# Mutating a minibinder against a DUF7352 domain-containing protein

The target is a DUF7352 domain-containing protein from a Bacteroidales bacterium.

Target sequence: MKKIYKYTLQIEDKQTLKLPEGSKILSVAEQNNSIVLYALVNTATENVEHVSILIHGTGHPADDVEDYTFLGTVKLYGGDLMFHVFYKKI

Starting binder sequence: QEEEEEEEESEEEERERMYLIIYQYLSRVLRGIAEGFGDEMTDSDIDDHWQLARKYKNLPAARPELRRMRRLADRLIAALEEIKRERRRRQ

In silico complex, binder last:
Amino acid sequence: MKKIYKYTLQIEDKQTLKLPEGSKILSVAEQNNSIVLYALVNTATENVEHVSILIHGTGHPADDVEDYTFLGTVKLYGGDLMFHVFYKKI
Amino acid sequence: QEEEEEEEESEEEERERMYLIIYQYLSRVLRGIAEGFGDEMTDSDIDDHWQLARKYKNLPAARPELRRMRRLADRLIAALEEIKRERRRRQ
Repeated sequence: MKKIYKYTLQIEDKQTLKLPEGSKILSVAEQNNSIVLYALVNTATENVEHVSILIHGTGHPADDVEDYTFLGTVKLYGGDLMFHVFYKKI
Repeated sequence: QEEEEEEEESEEEERERMYLIIYQYLSRVLRGIAEGFGDEMTDSDIDDHWQLARKYKNLPAARPELRRMRRLADRLIAALEEIKRERRRRQ
């Protein structure tokens, strides 16, 4: 069975997220001034895979995103902060 | 009253979280300038960072983290204004 799960990310420039193996990364959004990631996950497996997440603000250095997939842009605090989220399955 | 105290504590925690996130955001801009990325910023980026730094510079300084924010904002504003001055001289 597959379900859409929500994962709340830390506001850090790099982090690793554990997902069920075979998960599909769907989107990011703002929720309560946090960044949340939605994934389509298989609930029948015990196996995990790791996803590296990069989060950079507009105008911040971002040389490390070249081998990552862009996921989306999230507005926090009424637009004061704009975060761009990237991922790579590792 | 107990409910009000819990809500006030939750709001205080959210405000502290916000200040930390803003501080780290501005710190990354200043660090990038020190590492040589200042020349790569557009005038629009410079203006956006300048506006943000000024907004959070003027928060009430009732807490120690707010004093650190003000010092950081002052340094960033100075760095951004120096970049603008250098660009004008090159015209």

All structures and outcomes here are computed rather than measured, and real binding may differ.

1. In the starting binder, Ile21 rests against target Ile11 and Tyr77, Ile22 grazes target Leu81, and Glu4 makes no lasting contact. Is Glu4→Ala/Ile21→Leu/Ile22→Val positive, negative or null for affinity? Positive, by prediction, and this mutant becomes the template, the best design so far. Leu21 keeps both partners and Val22 settles against target Leu81. New hydrogen bonds join binder Glu14 to target Tyr77, and binder Tyr25 to the target backbone at Thr58 and Met82. The hydrophobic surfaces may fit more closely, though no single mutation can be credited.

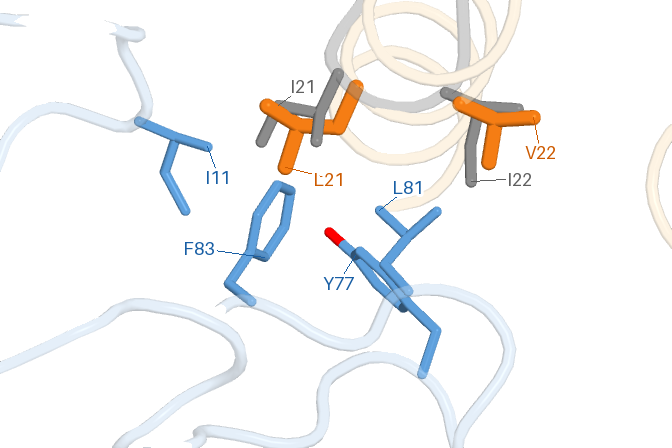
Ile21→Leu/Ile22→Val beside target Ile11, Tyr77, Leu81 and Phe83, with old side chains gray, new ones orange and target residues blue. Dashes in these pictures mark polar contacts in a single prediction; the text follows the consensus of the predictions, so the two can differ.

2. Binder Gly32 only just reaches target Pro61. Does Gly32→Gln help or hurt? It hurts predicted binding, so the template stands. Gln32 lies against target Pro61, but binder Phe37 loses that same proline, and binder His49 loses its hydrogen bond to the target's Thr58 backbone. The added side chain may crowd out a useful neighbor.

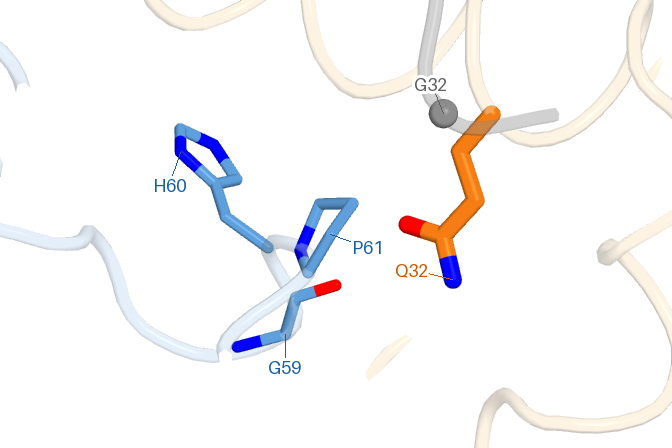
Gly32→Gln beside target Gly59, His60 and Pro61.

3. Binder Met18 leans on target Tyr77, and Val29 brushes target His60. Does Met18→Arg/Val29→Ile compromise binding? No, modelled binding is about the same, and the template is kept. Arg18 still meets target Tyr77 and adds a salt bridge to target Asp80, while Ile29 remains marginal. Binder His49 loses its bond to the target's Thr58 backbone, so gains and losses may cancel.

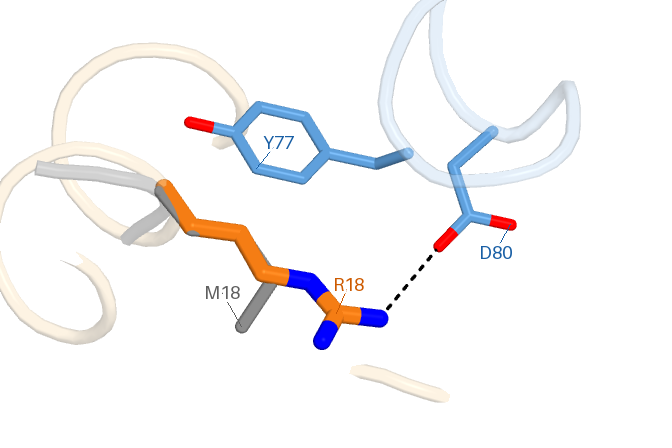
Met18→Arg beside target Tyr77 and Asp80.

4. Binder Arg28 lies against target Asp13 and His60, forming a salt bridge with the aspartate and a hydrogen bond with target His56. What happens to binding with Arg28→Leu? It is predicted to fall sharply, and Arg28 stays. The mutant cannot be placed reliably on the target. Leucine offers neither charge nor side-chain hydrogen bonds, which probably makes it a poor partner for this polar patch.

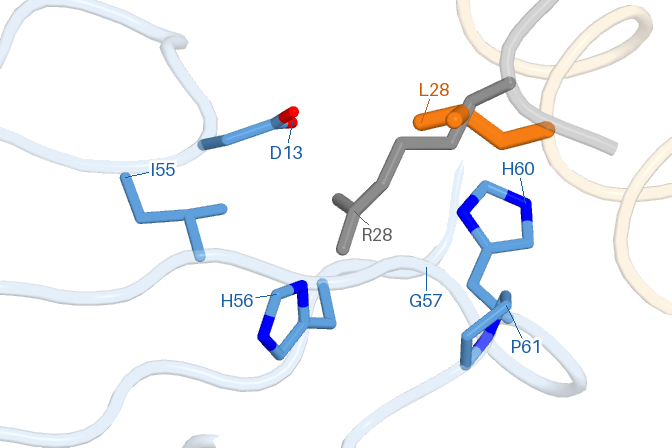
Arg28→Leu with nearby target residues, including Asp13, His56 and His60.

5. Binder Arg17 hydrogen-bonds to the target's Ser34, Tyr77 and Asn33 backbone. On the binder's second helix, Asp45 skims target Thr58 and Gly59, and Lys55 forms a salt bridge with target Asp80. Is Arg17→Tyr/Asp45→Ser/Lys55→Tyr predicted to bind more strongly? No, it appears much weaker and is set aside. No dependable bound arrangement emerges. Removing two positive side chains with polar partners is a plausible cause, but the three effects cannot be separated.

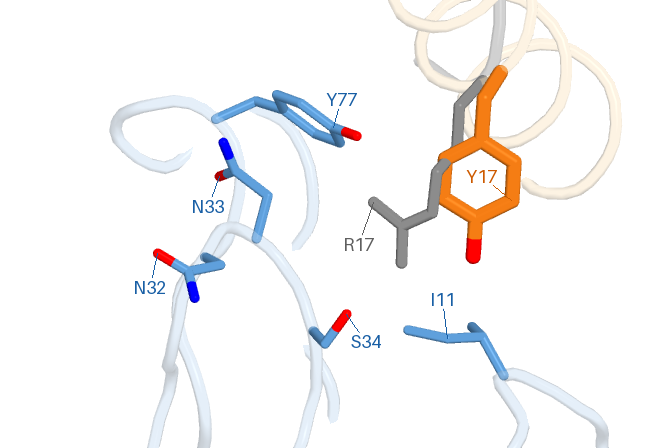
Arg17→Tyr, laid onto the earlier design's pose, beside target Ile11, Asn32, Asn33, Ser34 and Tyr77.

6. Binder Gln24 has no regular partner, while His49 hydrogen-bonds to the target's Thr58 backbone. Does Gln24→Arg/His49→Tyr rate as positive, negative or null for affinity? Positive, as computed, and this becomes the template. Arg24 bonds to the target's Ile11 backbone, and Tyr49 bonds to both the Thr58 backbone and His60 of the target. Binder Tyr25 gives up its own bond to target Thr58. The longer side chains seem to reach additional partners, and either or both could supply the gain.

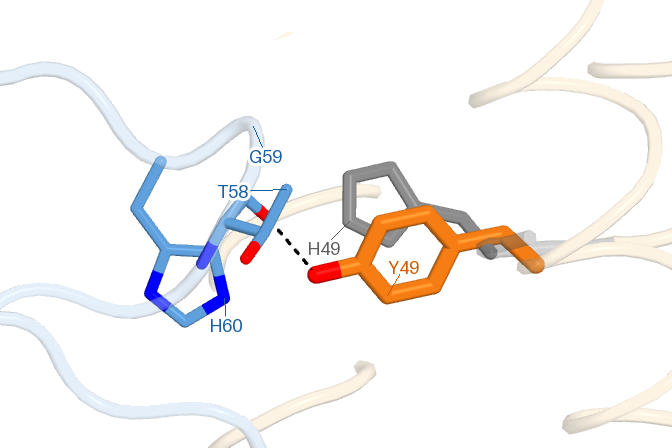
His49→Tyr beside target Thr58, Gly59 and His60.

7. Binder Arg17 hydrogen-bonds to target Asn33, Ser34 and Tyr77, and Arg24 to the target's Ile11 backbone. Does Arg17→Gln/Arg24→Tyr help or hurt? It hurts in the model, so both arginines remain. Tyr24 finds hydrogen bonds to target Asp13, but Gln17 only grazes target Tyr77, which also loses its bond to binder Glu14. The new contacts apparently cannot replace those of the arginines.

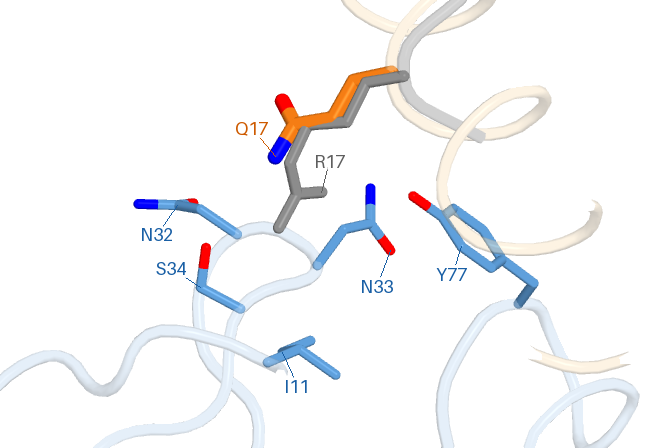
Arg17→Gln beside target Ile11, Asn32, Asn33, Ser34 and Tyr77.

8. The same binder arginines link to the target's Asn33, Ser34 and Tyr77 cluster and its Ile11 backbone. Does Arg17→Ser/Arg24→Leu compromise binding? Yes, predicted binding suffers badly, and the template holds. Neither new residue keeps in contact with the target. Binder Glu14 loses its bond to target Tyr77, and binder Tyr56 no longer presses on target Asp80. Serine is probably too short to span the gap, and a leucine side chain cannot donate a hydrogen bond.

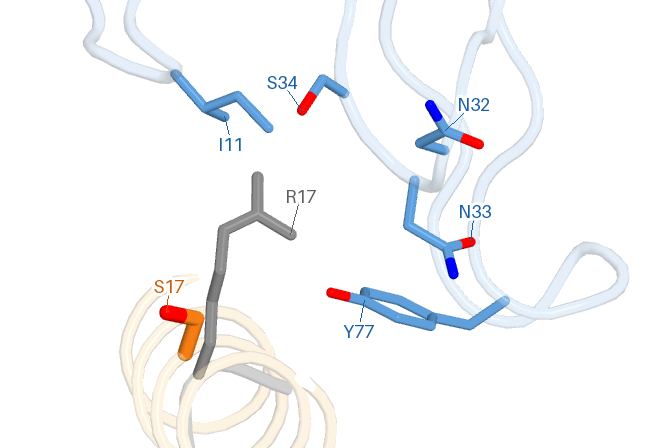
Arg17→Ser beside target Ile11, Asn32, Asn33, Ser34 and Tyr77.

9. Binder Tyr56 touches and hydrogen-bonds to target Asp80, while Arg17 and Arg24 hold the partners just described. If Arg17→Gln/Arg24→Leu/Tyr56→Phe is introduced, what happens to binding? It is expected to drop steeply, and the mutations are discarded. The complex is too uncertain for its contacts to be read. Lost hydrogen bonding at three sites is a reasonable explanation, although the share due to the tyrosine hydroxyl is unknown.

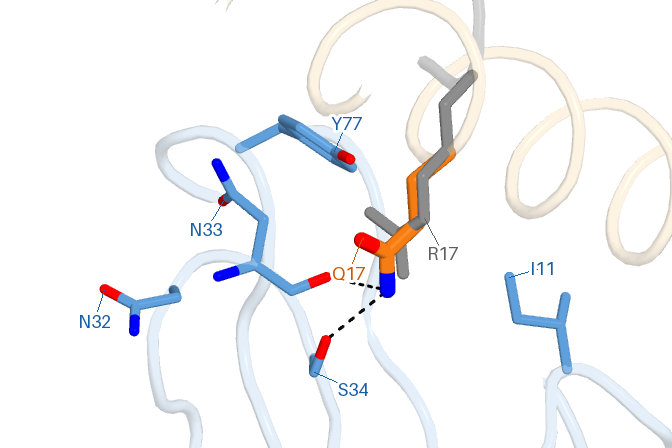
Arg17→Gln near target Ile11, Asn32, Asn33, Ser34 and Tyr77.

10. Binder Leu52 sits against target Asp80. Is Leu52→Ile predicted to bind more strongly? No, it appears weaker, so leucine stays. Ile52 still meets target Asp80, but binder Tyr49 loses its hydrogen bond to target His60. Branching closer to the backbone may nudge the second helix and disturb the tyrosine one turn away.

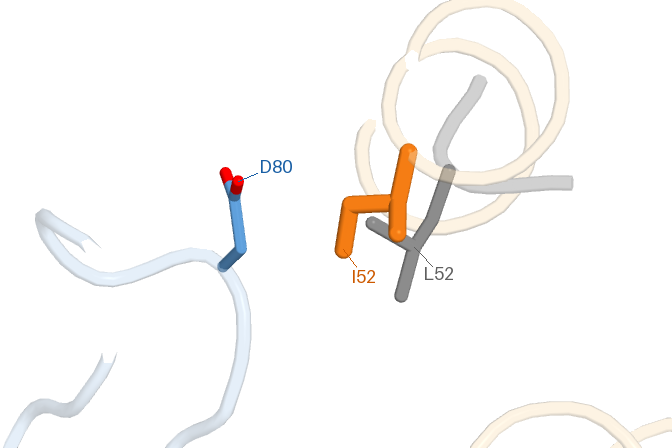
Leu52→Ile beside target Asp80.

11. Glu6, early in the binder's first helix, has no lasting target contact. Is Glu6→Asp positive, negative or null for affinity? Null, the prediction suggests, and the template is unchanged. Asp6 also lacks a partner, and keeping the same charge away from the interface probably alters little.

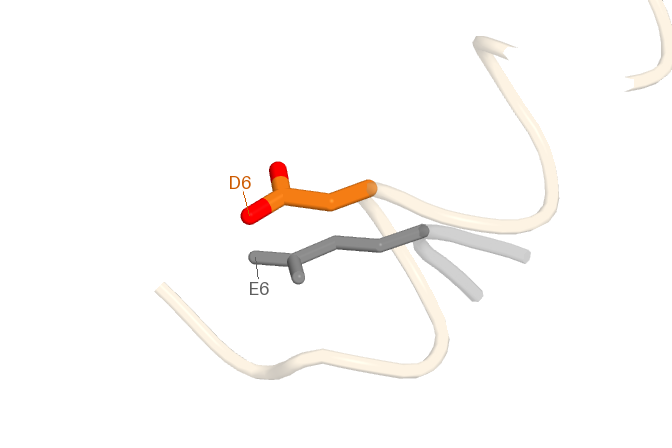
Glu6→Asp, with no target residue close enough to draw.

12. Binder Arg17 bonds to target Asn33, Ser34 and Tyr77, and its neighbor Met18 rests on that tyrosine. Does Arg17→Val/Met18→Ile help or hurt? It greatly hurts computed binding and is not kept. Ile18 maintains contact with target Tyr77, but Val17 hardly reaches it and makes none of arginine's bonds. Binder Tyr49 also loses its bond to target His60. Losing the Arg17 network may outweigh contacts gained by binder Leu21 and Tyr25, though Ile18 could contribute to the decline.

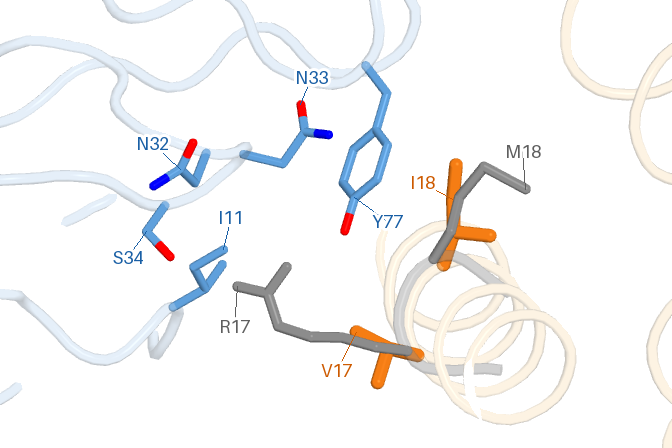
Arg17→Val/Met18→Ile beside target Ile11, Asn32, Asn33, Ser34 and Tyr77.

13. Binder Met18 lays its side chain against target Tyr77. Does Met18→Tyr compromise binding? Yes, severely in the prediction, so methionine remains. Tyr18 keeps that contact and adds a hydrogen bond to target Asp80. However, binder Tyr56 loses both its bond and its packing with that aspartate, and binder Tyr49 loses its bond to target His60. The rigid ring may displace the second helix, making the new bond a costly one.

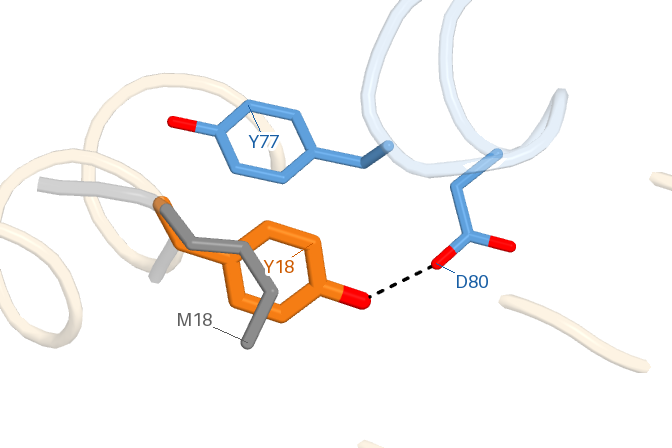
Met18→Tyr beside target Tyr77 and Asp80.

14. Binder Asp45 lightly touches Thr58 and Gly59 in a target loop. What happens to binding with Asp45→Thr? It is predicted to increase, and this mutant becomes the template. Thr45 merely brushes target Thr58, so the contacts do not explain the gain. One possibility is that a neutral side chain is easier to accommodate here than an unpaired negative charge.

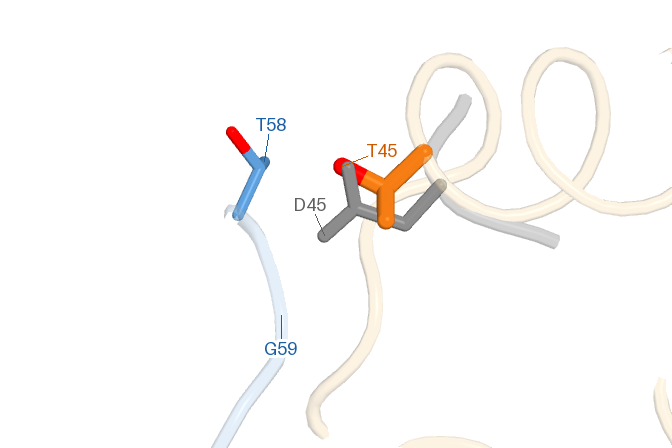
Asp45→Thr beside target Thr58 and Gly59.

15. In this template, binder Met18 still rests on target Tyr77. Is Met18→Arg alone predicted to bind more strongly? No, it appears comparable and is not adopted. Arg18 preserves the contact and forms a salt bridge with target Asp80, while binder Leu21 gains contact with target Leu81. A flexible arginine may fit where tyrosine does not, yet add little because binder Lys55 already pairs with that aspartate.

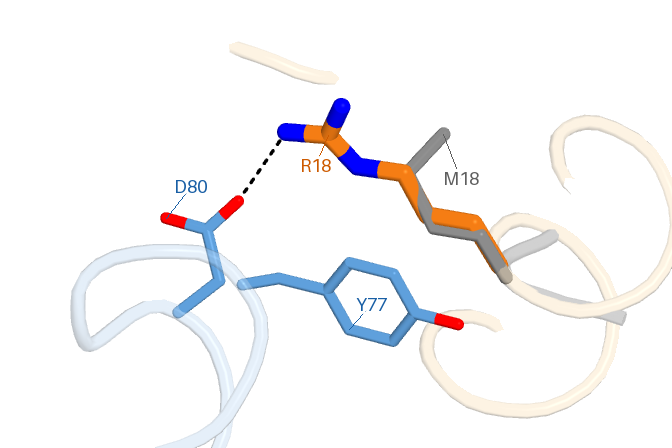
Met18→Arg near target Tyr77 and Asp80.

16. Binder Glu6 remains without a steady target partner. Does Glu6→Asp rate as positive, negative or null for affinity on this template? Null, as modelled, and Glu6 stays. Asp6 makes no lasting contact either, consistent with a position that tolerates both acidic side chains.

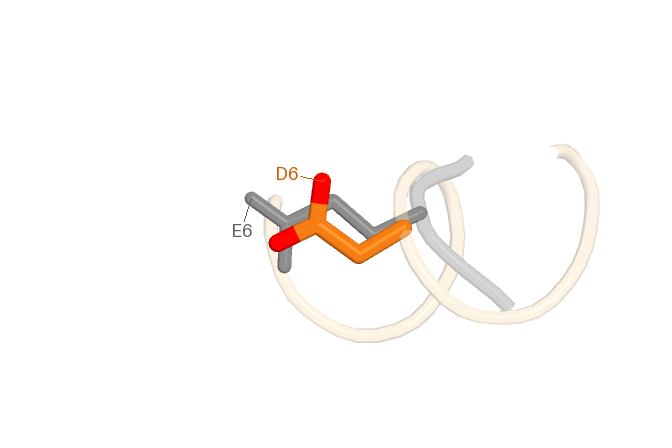
Glu6→Asp, with no target residue near enough to show.

17. Neither binder Glu6 nor Pro64, in the binder's third helix, has a steady target contact. Does Glu6→Asp/Pro64→Ala help or hurt? It hurts predicted binding greatly and is dropped. No reliable complex is obtained. Since Glu6→Asp alone is neutral on this template, suspicion falls on Pro64→Ala or the combination. Contacts offer no explanation, but proline's restricted backbone may help set the binder's fold.

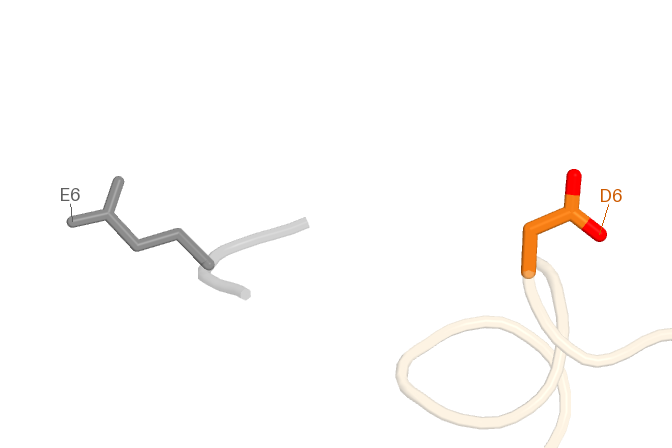
Glu6→Asp, laid onto the earlier design's pose, with no target residue close enough to draw.

The best design overall is mutant 14, carrying Glu4→Ala/Ile21→Leu/Ile22→Val/Gln24→Arg/Asp45→Thr/His49→Tyr. It is predicted to be far better than the start, and its interface is modelled with confidence.

Final binder sequence: QEEAEEEEESEEEERERMYLLVYRYLSRVLRGIAEGFGDEMTDSTIDDYWQLARKYKNLPAARPELRRMRRLADRLIAALEEIKRERRRRQ

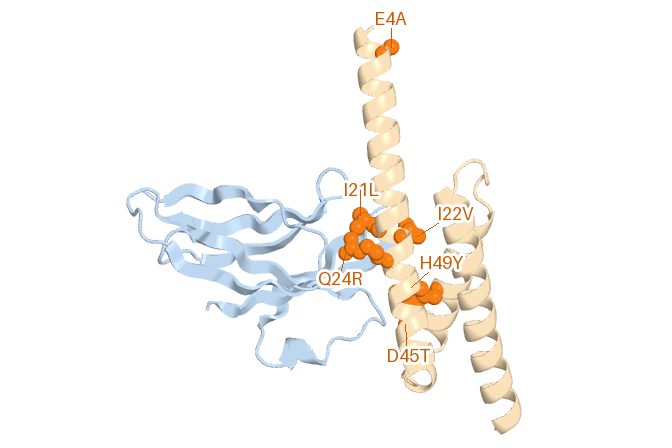
The whole final complex, with the target pale blue, the binder pale orange and side chains that differ from the start as orange spheres.

Against this target, the predictions favor a first helix with a hydrophobic center flanked by long hydrogen-bond donors. Binder Met18, Leu21 and Val22 cover target Tyr77, Ile11 and Leu81, respectively. Binder Tyr25, never mutated here, lies among target Gly57, His60, Leu81 and Phe83. Around them, binder Arg28 pairs with target Asp13, Arg24 reaches the target's Ile11 backbone, and Arg17 bonds to target Asn33, Ser34 and Tyr77, sharing the last with binder Glu14. Of these arginines, only Arg28 is tested alone, though every mutant lacking Arg17 fares worse.

On the binder's second helix, the predictions favor threonine over aspartate at 45, and leucine over isoleucine at 52. Binder Tyr49 bridges target Thr58 and His60, while binder Leu52, Lys55 and Tyr56 surround target Asp80. The predictions argue against trading the binder's interface arginines for uncharged residues, placing tyrosine at 18 or glutamine at 32, and probably replacing Pro64. An added contact is no guarantee of improvement, particularly when neighboring residues lose theirs.